# Minibinder design against ribosomal protein uL14

The target was large ribosomal subunit protein uL14 from unclassified Mycoplasmatales.

Target sequence: MFQNESRLLVVDNSGAKELLVIRCLGGSNRKFSRIGDRVIATVKKAKPHGNTEKGEIVMALIIASKKGLCRPNSSFINFSKNCAILIRKEERRKKDKGQPFRPIGTVISVPVLREFKEWGYGEKFFEKVNDLVWI

Starting binder: SDEDDEIVDELLEYFFVIIDIIVDYVARRRGLSPRRARRLRRRLQRIAFDIAEEFREDLRRRRRRQQ

Here is the predicted structure of the unmutated complex.
Amino acid sequence: MFQNESRLLVVDNSGAKELLVIRCLGGSNRKFSRIGDRVIATVKKAKPHGNTEKGEIVMALIIASKKGLCRPNSSFINFSKNCAILIRKEERRKKDKGQPFRPIGTVISVPVLREFKEWGYGEKFFEKVNDLVWI
Amino acid sequence: SDEDDEIVDELLEYFFVIIDIIVDYVARRRGLSPRRARRLRRRLQRIAFDIAEEFREDLRRRRRRQQ
Repeated sequence: MFQNESRLLVVDNSGAKELLVIRCLGGSNRKFSRIGDRVIATVKKAKPHGNTEKGEIVMALIIASKKGLCRPNSSFINFSKNCAILIRKEERRKKDKGQPFRPIGTVISVPVLREFKEWGYGEKFFEKVNDLVWI
Repeated sequence: SDEDDEIVDELLEYFFVIIDIIVDYVARRRGLSPRRARRLRRRLQRIAFDIAEEFREDLRRRRRRQQ
């Protein structure tokens, strides 16, 4: 679970390295967010000369956590670190389905849970991400 | 309420979309450097965030008065 002031490692090639969560999105007065949730965050560390600067406010999707998640067959998947990727919301376009968000980067350096397909982050969401690994 | 929070969160997401559109338009029309465009976007995003949070607090105050 993540709450305001949580730190997230960025695992895409967007230019950001580390984020600080300032708002958990999704309604219901969420004090906590989980894998698959969106957050508003500030960039605490960034690559030099990247498209993203320290202090910038960004939207991010949580894709991995140390707490992990439990699957229906009682198996459990967790990660060594709490990770996110930067996303942007797009204007609705003709015939667009699923979540109206897209990754900013083209490379994600960790495997992505197949649950993301069920949550609306399927092949169209990841279409520009190279060599994506599903688990 | 949970419904009020959902409305405010959705509004904030739309604010960021609108800000991206405005900044892109102004940057192209006025010839802003990438650095100036990023600065404008950051400033507008802070303003939008602050407005959304003030609206959330106002809704919470109105709920309390209904008691």

All structures and binding outcomes here were computed, and none was measured.

## Helix 1 and the target's K89 region

The first candidate combined E6A, D9N and Y14N in binder helix 1 with R35A in helix 2, and predicted affinity stayed about level. Neither it nor the starting design settled into a reliable binding position, so there were no contacts to compare. The starting design remained the reference, the best design so far.

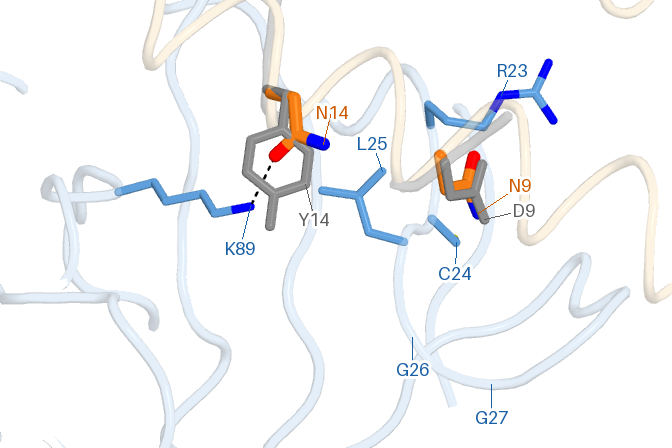
Binder mutations D9N and Y14N near target R23, L25 and K89, with old side chains in gray, new ones in orange and target residues in blue. The close-ups each come from a single predicted structure, whose polar contacts are dashed; the description keeps to bonds found in a majority of the models.

With V17L alone, predicted affinity rose. The binder now had a defined position, with L17 lying against target K89, E90 and E91. These residues are charged, but their side chains have carbon stems that can support a nonpolar neighbor. Leucine reaches farther than valine and suits a helix better, and either property may have helped. This candidate became the reference.

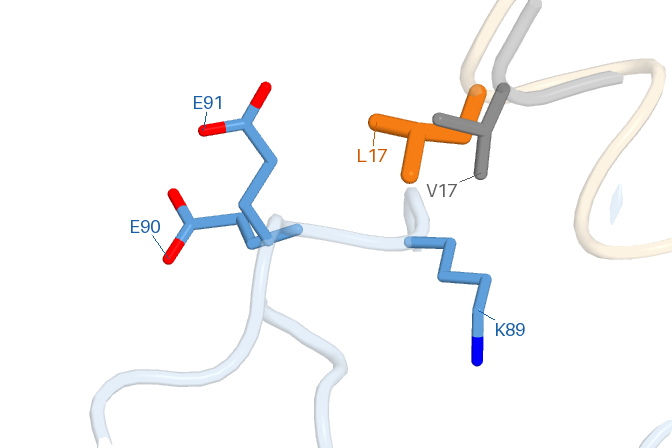
Binder mutation V17L beside target K89, E90 and E91.

D9N and Y14N were then tried on the L17 background, and predicted affinity rose again. Binder D9 had formed a salt bridge with target R23 and a hydrogen bond to the G26 backbone. N9 instead bonded to the backbone of target L25, keeping contact with that residue, while binder E53 took over the pairing with R23. At binder position 14, a tyrosine resting on target K89 gave way to an asparagine hydrogen-bonded to it. Binder D5 also gained contact with target S28, and binder L12 lost contact with target I40.

Both mutations were kept, though their separate effects were unknown. They had brought no gain as part of the first candidate, which suggested that they needed an interface already anchored by L17.

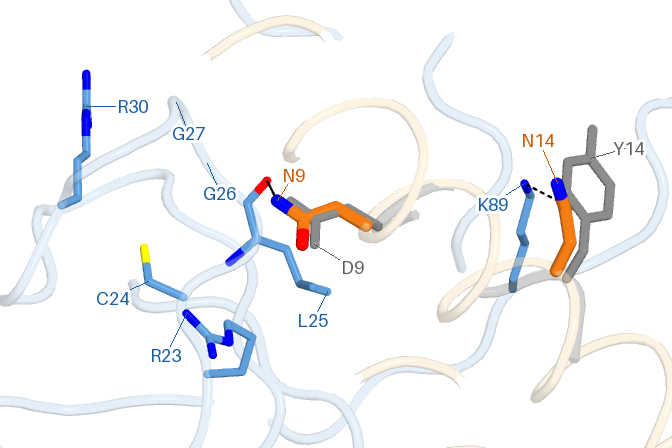
Binder mutations D9N and Y14N with target R23, L25, G26 and K89.

## The strand surface and the S28 loop

F49E, in helix 2, made predicted affinity fall sharply. Binder F49 had covered target I22, R23 and I40, and with glutamate the model could no longer place the binder reliably. Even with an arginine nearby, a carboxylate was probably a poor substitute for an aromatic ring over two isoleucines. The mutation was discarded.

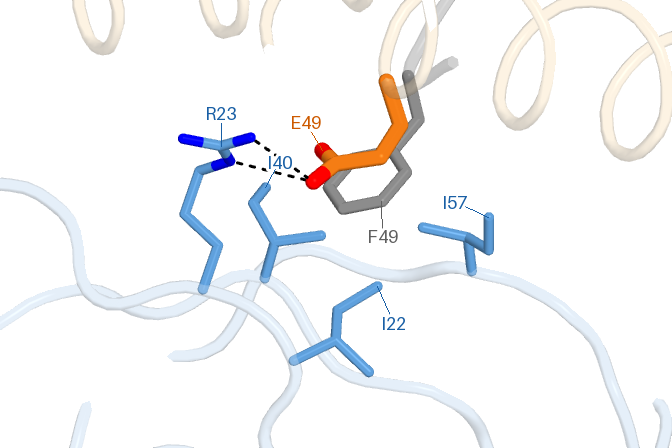
Binder mutation F49E facing target I22, R23, I40 and I57.

Predicted affinity also fell steeply with D5K, which was not kept. Binder D5 had leaned on target S28, whereas the lysine variant had no dependable docking position. So small a contact hardly explained the loss. Charge reversal may have mattered more, since the target loop carries R30 and a positive charge is unfavorable near the start of a helix.

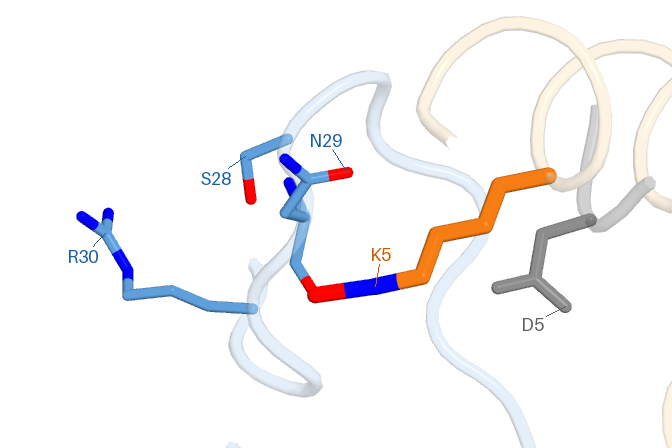
Binder mutation D5K near target S28, N29 and R30.

The next candidate paired E13K in helix 1 with R38K in helix 2, and predicted affinity fell far below the reference. Binder E13 had nestled against target L25, M59 and F101 while forming a salt bridge with target R38. The binder's own R38 had only grazed target N51 and E53. The candidate lacked a well-defined complex and was dropped. A lysine facing the target's arginine was the likelier cause, although the pair did not isolate it.

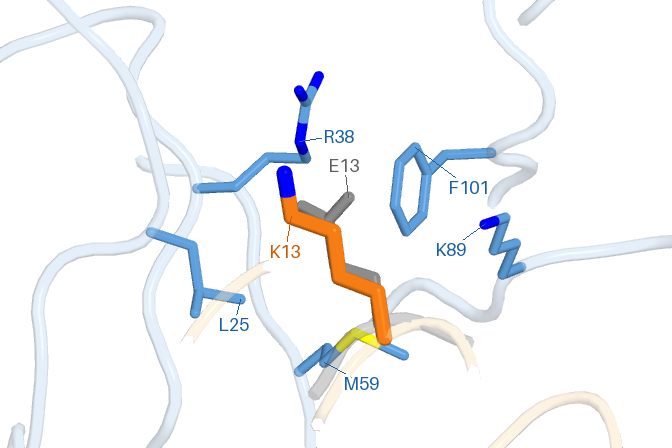
Binder mutation E13K among target L25, R38, M59 and F101.

E13N by itself produced another large fall in predicted affinity. The binder again lost its defined position, so even a neutral replacement failed here. Glutamate apparently supplied both a stem long enough to meet the nonpolar residues and a negative tip for target R38, and asparagine offers neither. E13 was retained.

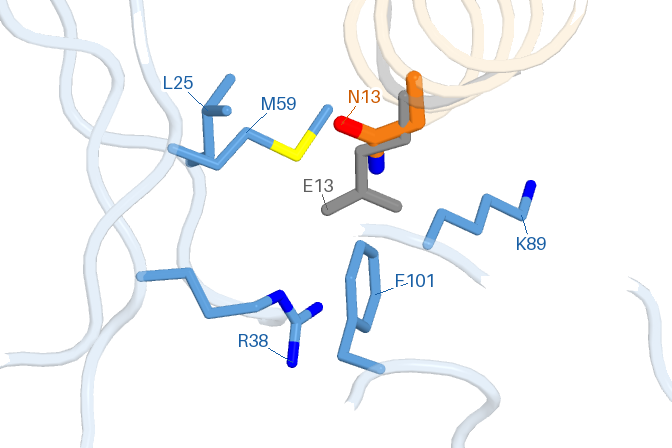
Binder mutation E13N among target L25, R38, M59 and F101.

N9P and L12T in helix 1, together with Q45V and I51T in helix 2, sent predicted affinity sharply down. Binder N9 had hydrogen-bonded to the target L25 backbone, L12 and Q45 had brushed target L25 and I57 respectively, and I51 had made no lasting contact. The candidate could not be placed with confidence and was set aside. Proline was a plausible culprit, because it removes the side-chain hydrogen bond and disrupts a helix, but any of the four could have contributed.

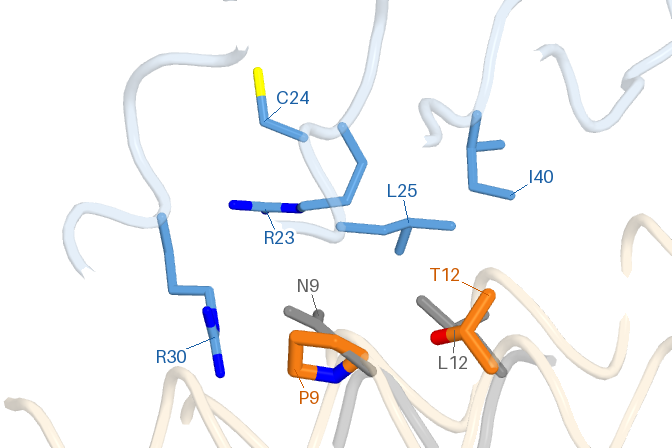
Binder mutations N9P and L12T near target R23, L25 and I40.

Predicted affinity rose when L12T was combined instead with E6A, R36E and R63A. Where binder L12 had only skimmed target L25, T12 sat against target I40, a reasonable partner for its methyl group. The other three positions had no stable target contact before or after. Binder D2 and D5 lost their contacts with target S28, suggesting that those were dispensable. The gain could have come from T12 or from indirect effects on charge and helix stability. All four mutations entered the reference.

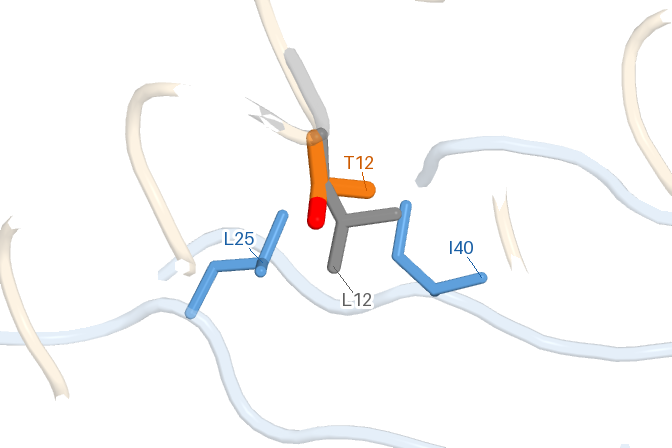
Binder mutation L12T beside target L25 and I40.

## The edges of the interface

D2L, at the tip of helix 1, left predicted affinity essentially unchanged. Binder D2 had touched and hydrogen-bonded to target N29, while leucine lay against neighboring S28. Trading one contact for another on this polar loop seemed to matter little, and D2 stayed.

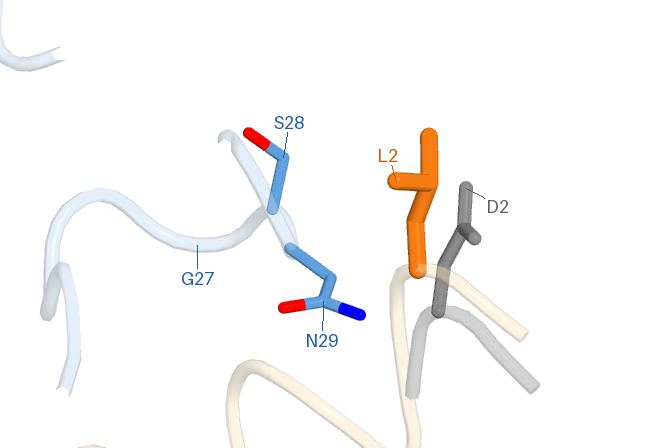
Binder mutation D2L beside target G27, S28 and N29.

Nor did predicted affinity move appreciably with R41K and R60H in helix 2. Binder R41 had formed a salt bridge with target E56, which K41 did not maintain. Binder R60 had been close to the like-charged target R23, whereas H60 lightly touched target N29. Binder D2 and D5 regained contacts with S28, and D5 also met N29. The gains and losses may have cancelled, or all may have been minor. The reference stood.

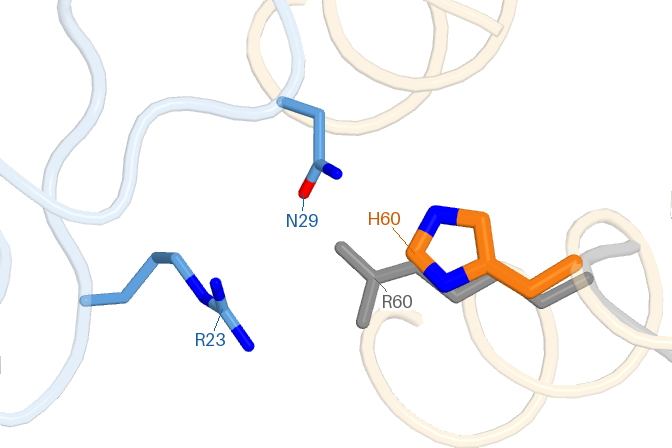
Binder mutation R60H near target R23 and N29.

## Nonpolar contacts in the middle of helix 1

L17I caused a large fall in predicted affinity and was rejected. Binder L17 had fitted against target K89, E90 and E91, but its isomer gave no reliable complex. Isoleucine branches next to the backbone, as did the starting design's valine, which had also lacked a defined position. The site therefore appeared to select for shape as well as nonpolar character.

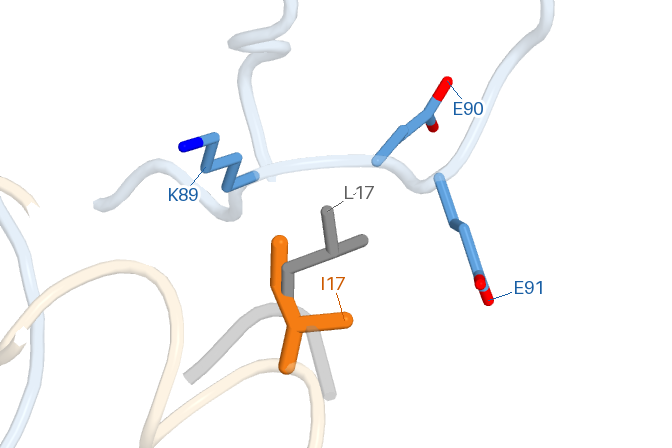
Binder mutation L17I beside target K89, E90 and E91.

With L17F, predicted affinity fell, though less severely. Phenylalanine, which like leucine branches farther out, preserved the contacts with target K89, E90 and E91. However, binder I21 lost its contact with E91, perhaps because the larger ring held that part of the helix away. Leucine remained in the reference.

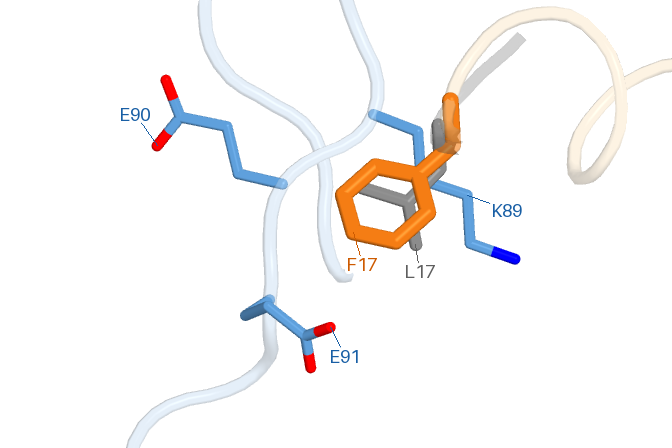
Binder mutation L17F beside target K89, E90 and E91.

One position earlier, F16L also made predicted affinity fall. Binder F16 had pressed against target I40, I57 and M59, which leucine only just reached. Binder L17 lost contact with target E90, and binder R46 with target I57. New contacts appeared from binder D5 to target N29, from binder R38 to target E53, and from binder Q45 to the target I57 backbone. These apparently could not make up for poorer coverage of the nonpolar patch, and F16 was kept.

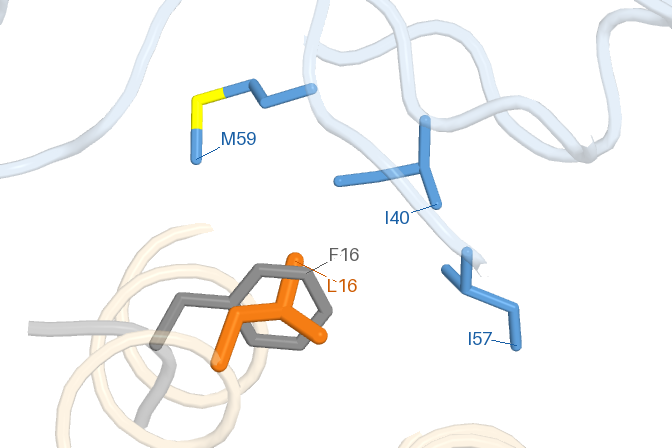
Binder mutation F16L over target I40, I57 and M59.

## Helix 2 and the target's N51 to I57 segment

Predicted affinity fell for the combination of A6P, N14Q, R38H and R60G. Binder R38 had rested on target N51, while H38 hydrogen-bonded to the N51 backbone and to E56 and touched target E53. Binder R42 gained a bond to the target K54 backbone, and G60 removed the like charge near target R23. Against this, binder Q14 lost the hydrogen bond that N14 had made to target K89. Position 6 stayed clear of the target. The lost bond, or weakening of the helices by proline and glycine, may have outweighed the added contacts. None of the four was kept.

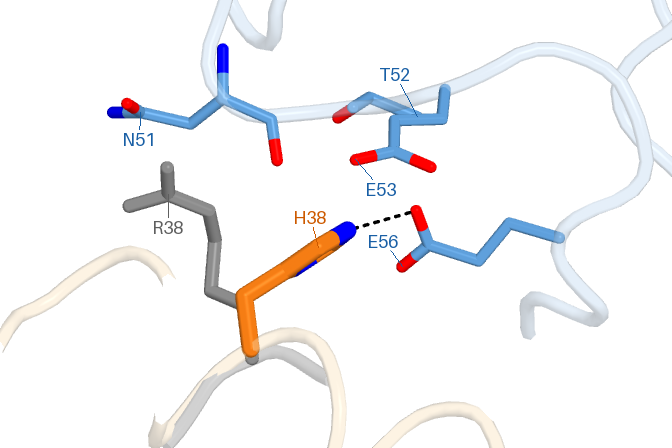
Binder mutation R38H beside target N51, T52, E53 and E56.

Q45V on its own gave a large rise in predicted affinity. Binder Q45 had made only glancing contact with target I57, whereas valine sat firmly against it. Replacing a flexible polar side chain with a compact nonpolar one probably extended the patch covered by binder F16 and F49. The mutation was kept. Both Q45V and L12T had appeared in the unsuccessful candidate containing N9P and I51T, which pointed to one or both of those as the cause of that loss.

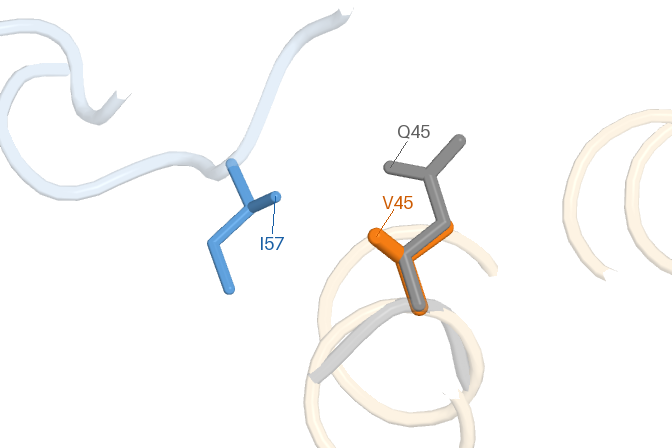
Binder mutation Q45V beside target I57.

## The complete interface

The Q45V candidate was the best overall, with a confidently modelled interface and predicted affinity far above that of the start. It carried E6A, D9N, L12T, Y14N, V17L, R36E, Q45V and R63A.

Final binder: SDEDDAIVNELTENFFLIIDIIVDYVARRRGLSPREARRLRRRLVRIAFDIAEEFREDLRRRARRQQ

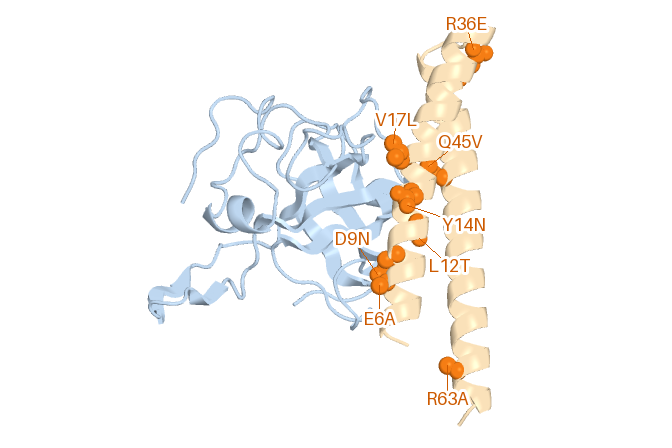
The final complex, with the target in pale blue, the binder in pale orange and side chains that differ from the start as orange spheres.

The predictions favored close nonpolar coverage of target I22, I40, I57 and M59, supplied by phenylalanines at binder positions 16 and 49 and a compact valine at 45, with T12 alongside. They favored leucine at binder position 17 against target K89 to E91, supported by I21, and glutamate at 13 to pair with target R38.

Around this core, the preferred design used binder N9 and N14 to hydrogen-bond to the target L25 backbone and K89. Binder E53 paired with target R23, and binder R42 with target E53 and E56, although neither binder position was varied.

The predictions argued against a smaller side chain at binder position 16, a charge at 49, valine, isoleucine or phenylalanine at 17, loss of the glutamate at 13 and lysine at 5. Proline and glycine within the helices were also suspect, though they were tried only in combinations.